# Editing a nanobody against a mixed surface of TsaE

How do you cover greasy side chains without stranding the polar groups between them? That is the problem at this site on TsaE, the ATPase subunit of the tRNA threonylcarbamoyltransferase complex, from 16SrIV. Leucines, isoleucines and aromatic rings lie among charged residues and backbone groups that need water or another hydrogen-bond partner.

Target sequence: MIKKSNKIINCGTKISNKTSETKKEGFSFMEKIKNNKKYKNKNIIILLEGCVGSGKTIFAKGIGKNLNIKQNINSPTFVLSKIYKTKNRKLYHLDLYRYISSNTEDKTIIFLIEELLENIEKNDIILIESCKDISNLINFWNFKINFIFINEKTRNISLKEKINYE

Starting nanobody: EVQLQASGGGFVQPGGSLRLSCAASGSAINALYMGWFRQAPGKEREFVSAILMVGRGTSYYADSVKGRFTISRDNSKNTVYLQMNSLRAEDTATYYCAPWNPLTNRGDYDYWGQGTQVTVSS

In silico complex, binder last:
């Protein structure tokens, strides 16, 4: 009867003082995931939360560099999403900023994300940028990274991991 | 630069059929959803159909075209198609393809081409 509930692990906080450091953090984050057997052959859903200009897309560029994505990874704000293909996986880059901060219904966003989840393959990565916490809108996610301005050049980058027990 | 080129339009009698093609290039290749839109003279551009570009490719249709139009894709050619059957006079319009935003039901105007004319006339 009693099962382990899902739990959220606070994996620490990093300070970034410039764009190159934020990009390096994205690269290092992705490297740790690739070397973690827990995520071998699994889909990975990564939430990037923070205000416009807080470093979410720069972090995403770091992830893309780690995956050897040759295209320039830019914010997909106007088109909602972009797909980047690699040799053995796809990166789905979504930006919900305009839609979360507008009158778009939560049900519409949930439906869209669930449809995408039904169509991804193992090893695929879903990277979702938003301006607020959407972890309650999505039934399944693995990592949440919070980007908080400290000052004009400096960001606080916090990482949480959700352990999903069956 | 134009990254989406629609083609295959023409003149057809009511009840007839046409197949439109949309070739993507540049950054338009990376779109998660591709859509067809149309604009009749004096009217606003409206959504026709869209398709998810990955997985099994879920398709979406405006109510006015359900059952008559079928969207499909060939990812090896970065091409999306619109098969239009049982055409009606009200389907007369210039047809455009663009990345589709399912949350707003709009296309991305940065990628629009000139479109292709479909004329249904008895």
């Amino acid at each position: 009867m009693i099962k382990k509930s899902n739990k959220i692990i606070n994996c620490g906080t990093k300070i970034s003082n410039k764009t190159s450091e934020t990009k390096k953090e994205g690269f290092s984050f992705m490297e740790k995931i690739k070397n973690n057997k827990k995520y071998k052959n699994k889909n990975i859903i990564i939430l990037l939360e923070g205000c416009v200009g807080s470093g979410k897309t720069i972090f995403a560029k770091g992830i893309g560099k780690n995956l050897n994505i040759k295209q320039n990874i830019n914010s997909p704000t106007f088109v909602l999403s972009k797909i980047y293909k690699t040799k053995n996986r796809k990166l789905y880059h979504l930006d919900l900023y305009r839609y979360i901060s507008s009158n778009t219904e939560d049900k519409t966003i949930i439906f869209l994300i669930e449809e995408l989840l039904e169509n991804i393959e193992k090893n695929d990565i879903i990277l979702i940028e938003s301006c607020k916490d959407i972890s309650n809108l999505i039934n399944f996610w693995n990592f949440k990274i919070n980007f908080i301005f400290i000052n004009e050049k400096t960001r606080n980058i916090s990482l949480k991991e959700k352990i999903n027990y069956e | 630069e134009v990254q989406l080129q629609a083609s295959g339009g023409g003149f057809v009698q009511p009840g007839g059929s046409l197949r439109l093609s949309c070739a993507a290039s540049g950054s338009a290749i990376n779109a998660l959803y591709m859509g067809w839109f149309r604009q009749a003279p004096g009217k606003e551009r409206e959504f026709v159909s869209a398709i998810l570009m990955v997985g099994r490719g879920t398709s979406y249709y405006a109510d006015s075209v359900k059952g008559r139009f079928t969207i499909s894709r060939d990812n090896s050619k970065n091409t999306v198609y619109l098969q239009m059957n049982s055409l009606r006079a009200e389907d007369t319009a210039t047809y455009y393809c663009a990345p589709w935003n399912p949350l707003t039901n709009r296309g991305d105007y940065d990628y629009w081409g000139q479109g292709t004319q479909v004329t249904v006339s008895s």

No experimental data stand behind these structures and outcomes; all are computed. Numbering runs sequentially along each chain, with no antibody scheme.

Initially, CDR1 meets the target strand carrying Ile83, CDR2 lies by the target's Tyr92, Glu115 and Asn119, and CDR3 rests around its Leu80 and Tyr99. Every edit is to the nanobody, and each design is compared with the current lead, beginning with this starting sequence.

## L103W + D108N

Given L103W + D108N, the model would expect greatly diminished binding. In the lead, CDR3's Leu103 nestles among the target's Leu80, Tyr99, Thr104, Thr108, Ile109 and Leu112, while the binder's Asp108 rests on target Val79. The variant has no reliable placement. Tryptophan may be too bulky for that hollow, though removing the aspartate's charge could also matter.

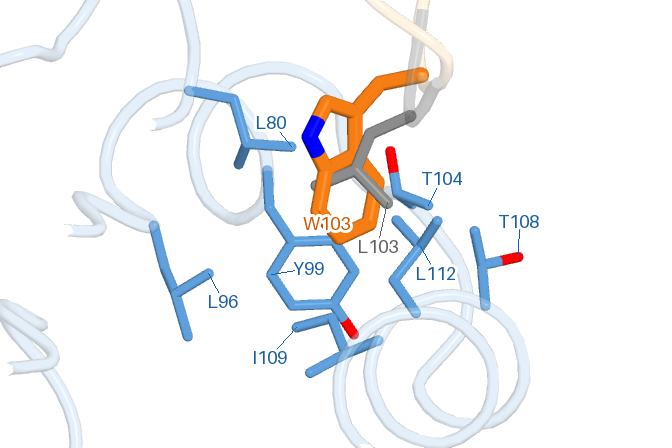
L103W near target Leu80, Tyr99 and Leu112, with the old side chain gray, the new one orange and target residues blue. These views use one predicted model apiece and draw its polar contacts as dashes; the text counts only contacts that most of the models share.

## N30Y + L103P

The N30Y + L103P variant is predicted to lose much of its affinity. CDR1's Asn30 normally lies against target Ile83, and their backbones share a hydrogen bond. With no dependable structure, I can only suggest that tyrosine crowds this pairing, or that proline bends CDR3 and fills less space than leucine.

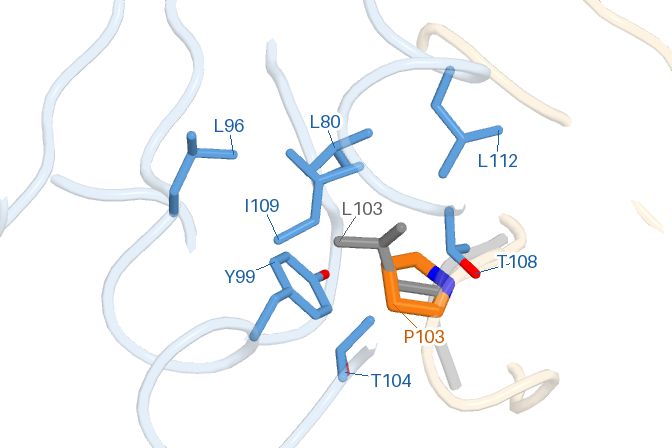
L103P among target Leu80, Tyr99, Ile109 and Leu112.

## G55L + T58I

The modelled G55L + T58I variant looks like a far worse binder than the current lead. In CDR2, Gly55 only grazes target Asn119, and Thr58 hydrogen-bonds to target Glu115. The new complex is unresolved. Leucine may strain a turn that suits glycine, or the added bulk may fit poorly against this polar stretch.

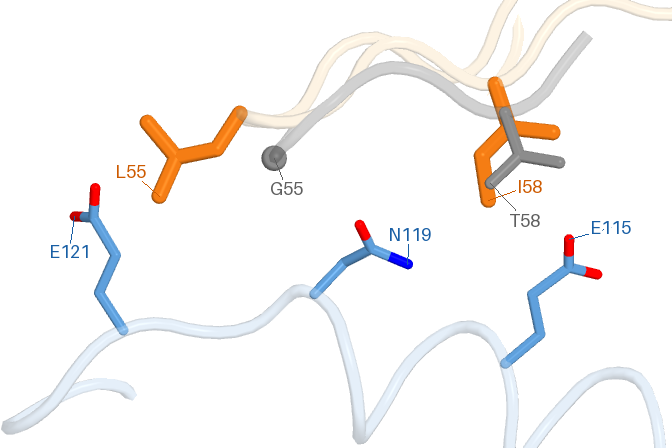
G55L + T58I with target Glu115, Asn119 and Glu121.

## Y33F + L103Q

With Y33F + L103Q, the model expects weaker binding. CDR1's Tyr33 sits against target Leu112 and hydrogen-bonds to Glu115. Phenylalanine lacks the hydroxyl for that bond, and glutamine brings a polar amide to Leu103's largely greasy surroundings. Either could hurt, and no trustworthy binding geometry emerges to separate them.

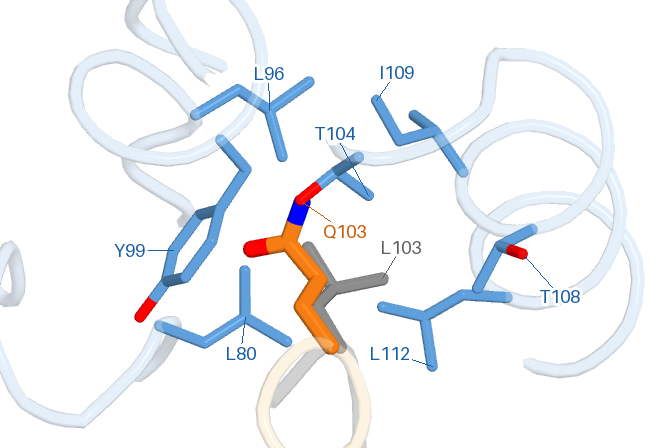
L103Q laid onto the earlier design's pose, near target Leu80, Tyr99 and Leu112.

## V54I + N101R

The V54I + N101R variant is expected to lose affinity. CDR2's Val54 leans on target Tyr92, and CDR3's Asn101 both touches and hydrogen-bonds to target Tyr99. Both replacements are larger, so crowding is plausible, but the model cannot place the variant with confidence.

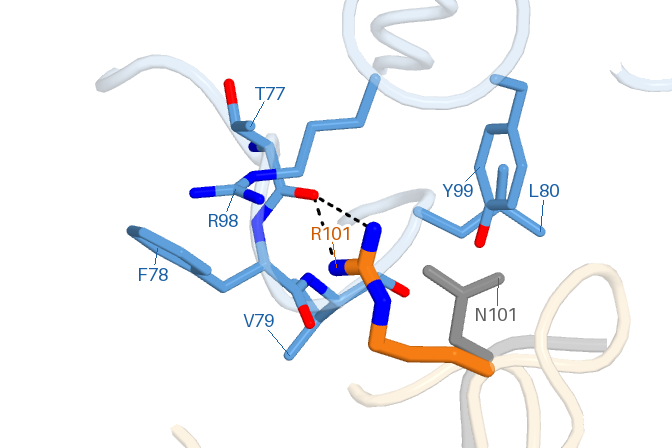
N101R near target Phe78, Arg98 and Tyr99.

## N101H + L103R

In the prediction, N101H + L103R looks like a much poorer binder than the current lead. It replaces both residues' fit against target Tyr99 and yields no convincing complex. Burying arginine's charge where leucine sat would probably be costly, and histidine may not reproduce asparagine's hydrogen bond.

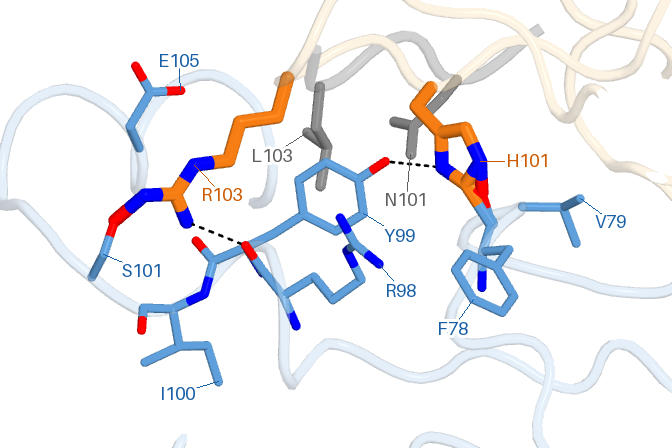
N101H + L103R near target Phe78, Arg98, Tyr99 and Glu105.

## N30P

Given N30P, the model would expect diminished binding. This time the residue paired with target Ile83 changes alone. Proline has no backbone NH and restricts the chain's shape, either of which could upset the pairing. That remains an inference, since the variant's position is uncertain.

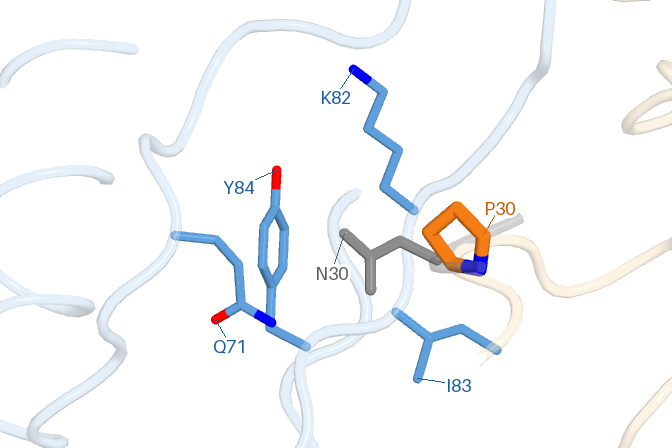
N30P beside target Lys82, Ile83 and Tyr84.

## N101Y

The N101Y variant is predicted to lose affinity. Tyrosine can hydrogen-bond, but its hydroxyl lies much farther out than asparagine's amide. No reliable complex results, so my reading is tentative: the space beside target Tyr99 suits a compact polar group.

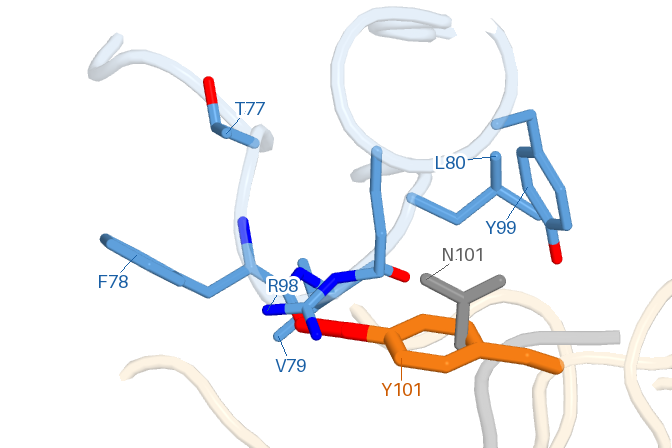
N101Y near target Phe78, Leu80 and Tyr99.

## V54W

As modelled, V54W looks like a considerably worse binder than the current lead. Valine's modest contact with target Tyr92 gives way to no well-defined arrangement. The indole probably needs more room than this spot offers.

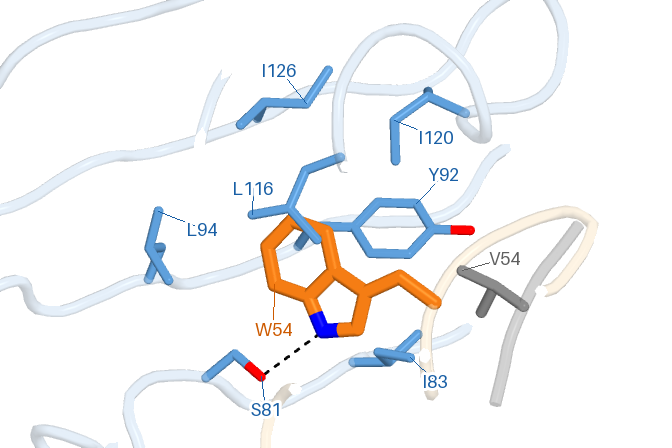
V54W near target Ile83, Tyr92 and Leu116.

## Y111D

With Y111D, the model expects essentially unaltered binding. The binder's Tyr111, late in CDR3, only brushes target Val79 and Lys82, and aspartate makes no lasting contact. Even a drastic change in chemistry seems to matter little at this margin, so the lead keeps tyrosine.

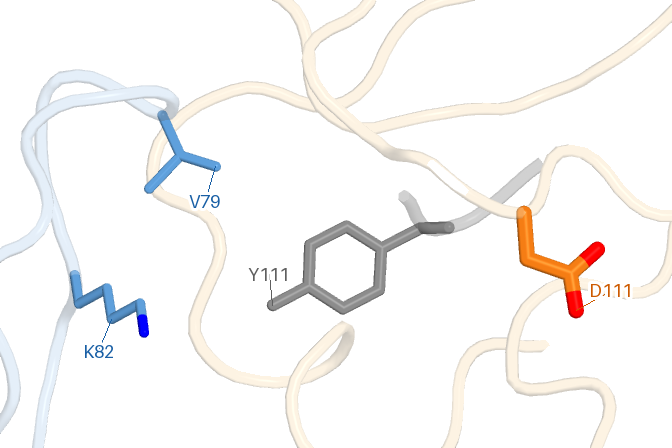
Y111D with target Val79 and Lys82.

## A31L + R56D

The A31L + R56D variant is expected to lose affinity. CDR1's Ala31 hardly reaches target Ile83, while CDR2's Arg56 hydrogen-bonds through its backbone to target Asn119. Aspartate could keep such a bond, so these contacts do not explain the loss, and the variant cannot be placed reliably. Negative charge facing an acidic helix is one suspect, and leucine's bulk another.

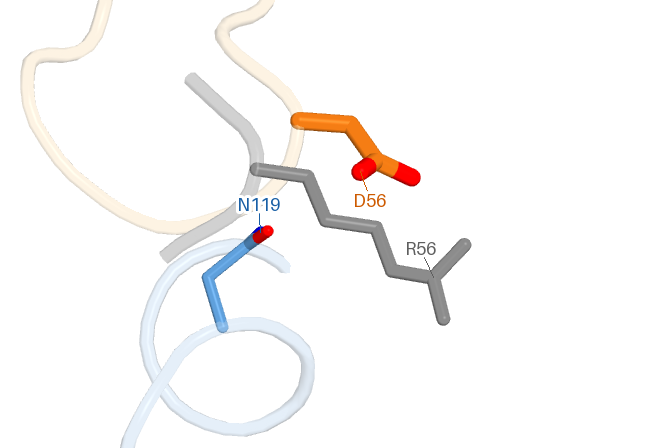
R56D beside target Asn119.

## V54T + P102R

Computationally, V54T + P102R looks like a better binder than the current lead, and replaces it. Thr54 keeps valine's contact with target Tyr92 and adds a hydrogen bond to it. In CDR3, Pro102 lay against target Leu80 and Leu112; Arg102 lies along Phe111 and Leu112 and forms a salt bridge with Glu115. The binder's Asn30 also gains a hydrogen bond to target Ile83's backbone.

Both edits make chemical sense: threonine adds a hydroxyl without adding bulk, and arginine offers a greasy stem with a charged tip. Because they arrive together, neither can claim the gain.

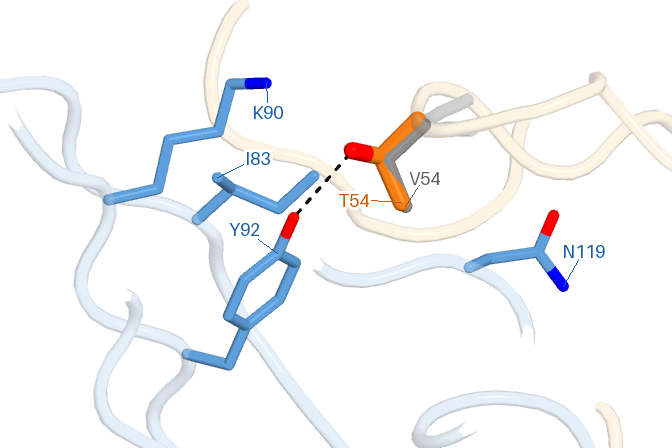
V54T near target Ile83, Lys90, Tyr92 and Asn119.

## P99I

Given P99I, the model would expect sharply diminished binding. The binder's Pro99, at the base of CDR3, has no persistent target contact, and the variant finds no credible placement. Contacts therefore offer no explanation, though proline may hold the loop in a useful shape.

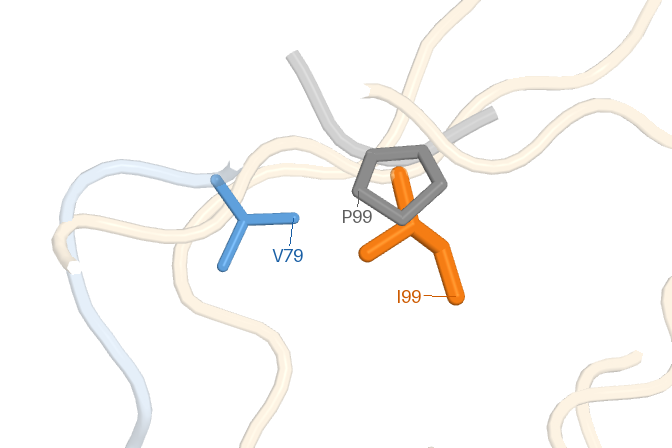
P99I laid onto the earlier design's pose, with target Val79.

## A31T + T58P

The A31T + T58P variant is predicted to gain affinity and becomes the current lead. Thr31, like alanine, only skims target Ile83. Thr58 had slipped to marginal contact with target Glu115 and Asn119, whereas Pro58 settles against both. Elsewhere, the binder's Asn30 reaches target Tyr84 and its Asp108 reaches Phe78, while its Asn101 stops resting on Tyr99.

Proline's compact ring may fit and steady CDR2 in a way isoleucine's chain cannot, but neither edit is tested alone.

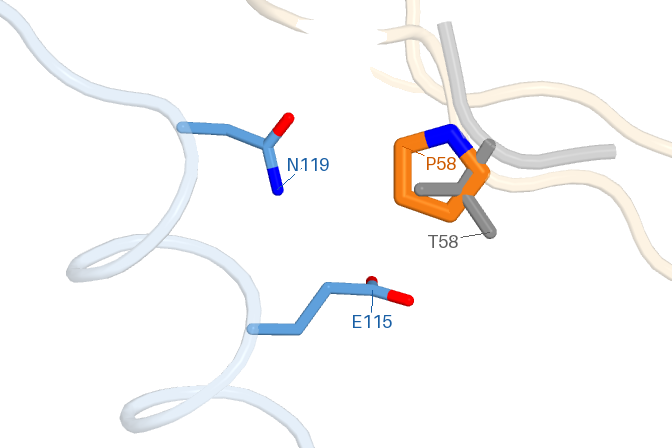
T58P with target Glu115 and Asn119.

## N30D + N101L

The modelled N30D + N101L variant looks like a far worse binder than the current lead. In that lead, the binder's Asn30 and Asn101 hydrogen-bond to the backbones of target Ile83 and Phe78, respectively. Aspartate lacks asparagine's side-chain donor, and leucine has no polar group in its side chain. Losing those amides is a plausible cause, although the variant's structure is too uncertain to confirm it.

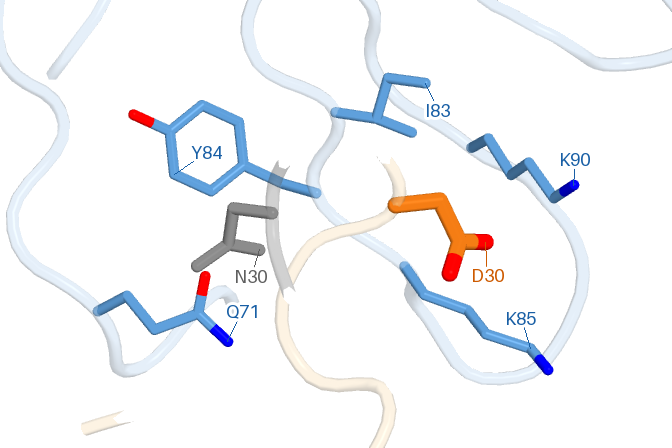
N30D near target Ile83, Tyr84 and Lys85.

## T54V + D108E

With T54V + D108E, the model expects binding to stay about the same, so neither edit is kept. Val54 still touches target Tyr92 without the hydrogen bond, and the binder's Glu108 covers target Phe78 and Val79 as aspartate did. Asn101 returns to rest on target Tyr99 but loses its bond to Phe78, while Asn30 loses its extra bond to Ile83 and its contact with Tyr84. Thr54's hydroxyl thus seems dispensable, unless glutamate is compensating.

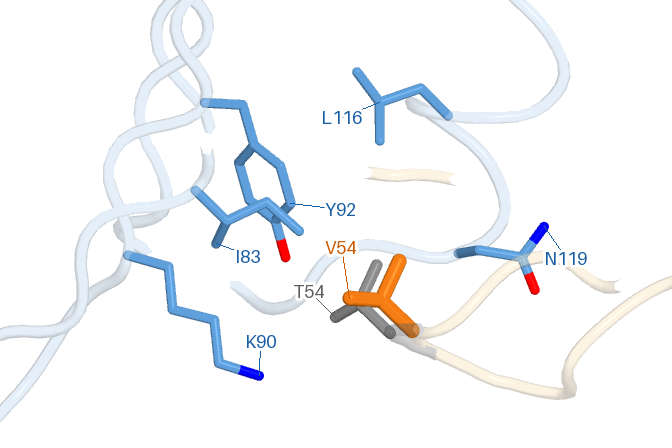
T54V near target Ile83, Tyr92 and Leu116.

## G107I

The G107I variant is predicted to gain a great deal of affinity and becomes the current lead. CDR3's Gly107 scarcely touches target Phe78, and isoleucine has no steady contact at all.

The changes appear elsewhere. The binder's Asp108 leaves target Phe78 and hydrogen-bonds to Leu80's backbone. Asn101 trades its bond to Phe78 for contact with Leu80, and Tyr33 now also presses against target Glu115. I infer that replacing flexible glycine with a branched residue favors a loop shape that seats its neighbors better.

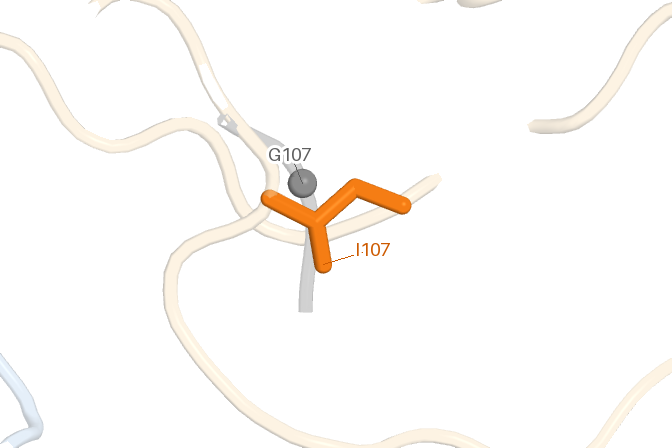
G107I, with no target residue close enough to be drawn.

## What this target wants from a binder

The best design overall carries A31T + V54T + T58P + P102R + G107I. It is predicted to bind far better than the start, with a confidently modelled interface.

Final nanobody: EVQLQASGGGFVQPGGSLRLSCAASGSAINTLYMGWFRQAPGKEREFVSAILMTGRGPSYYADSVKGRFTISRDNSKNTVYLQMNSLRAEDTATYYCAPWNRLTNRIDYDYWGQGTQVTVSS

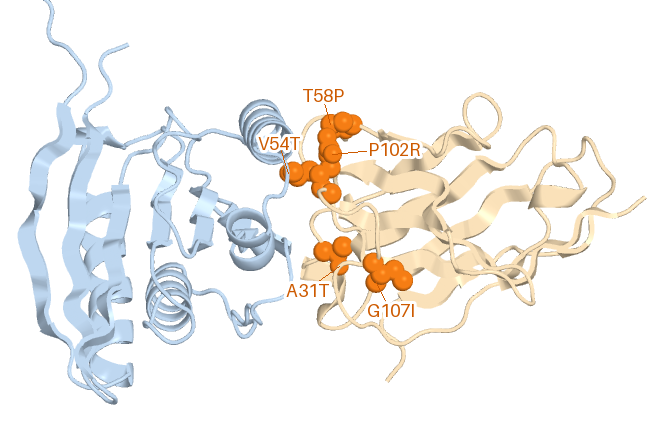
The final complex, with the target pale blue, the binder pale orange and side chains that differ from the start as orange spheres.

The predictions favor aliphatic side chains on the greasy patches. The binder's Leu103 sits among target Leu80, Tyr99, Ile109 and Leu112, and every design replacing it fares worse, though always alongside another edit. The binder's Leu32 and Leu52, never varied, share target Leu116.

Around target Glu115, the favored arrangement is hydrogen bonds from the binder's Tyr33 and Tyr60, a salt bridge from Arg102, and Pro58 tucked alongside. Along the target's Val79 to Tyr84 stretch, the binder's Asn30 and Asp108 bond to backbone groups, although glutamate also appears acceptable at 108. Binder position 101 seems to want a small amide beside target Tyr99, and position 54 a small branched residue against target Tyr92.

The predictions argue against large rings at binder positions 54 and 101, against proline at 30, and against replacing Pro99 with isoleucine. They favor isoleucine over glycine at 107, so residues that probably shape CDR3 deserve as much attention as those touching the target.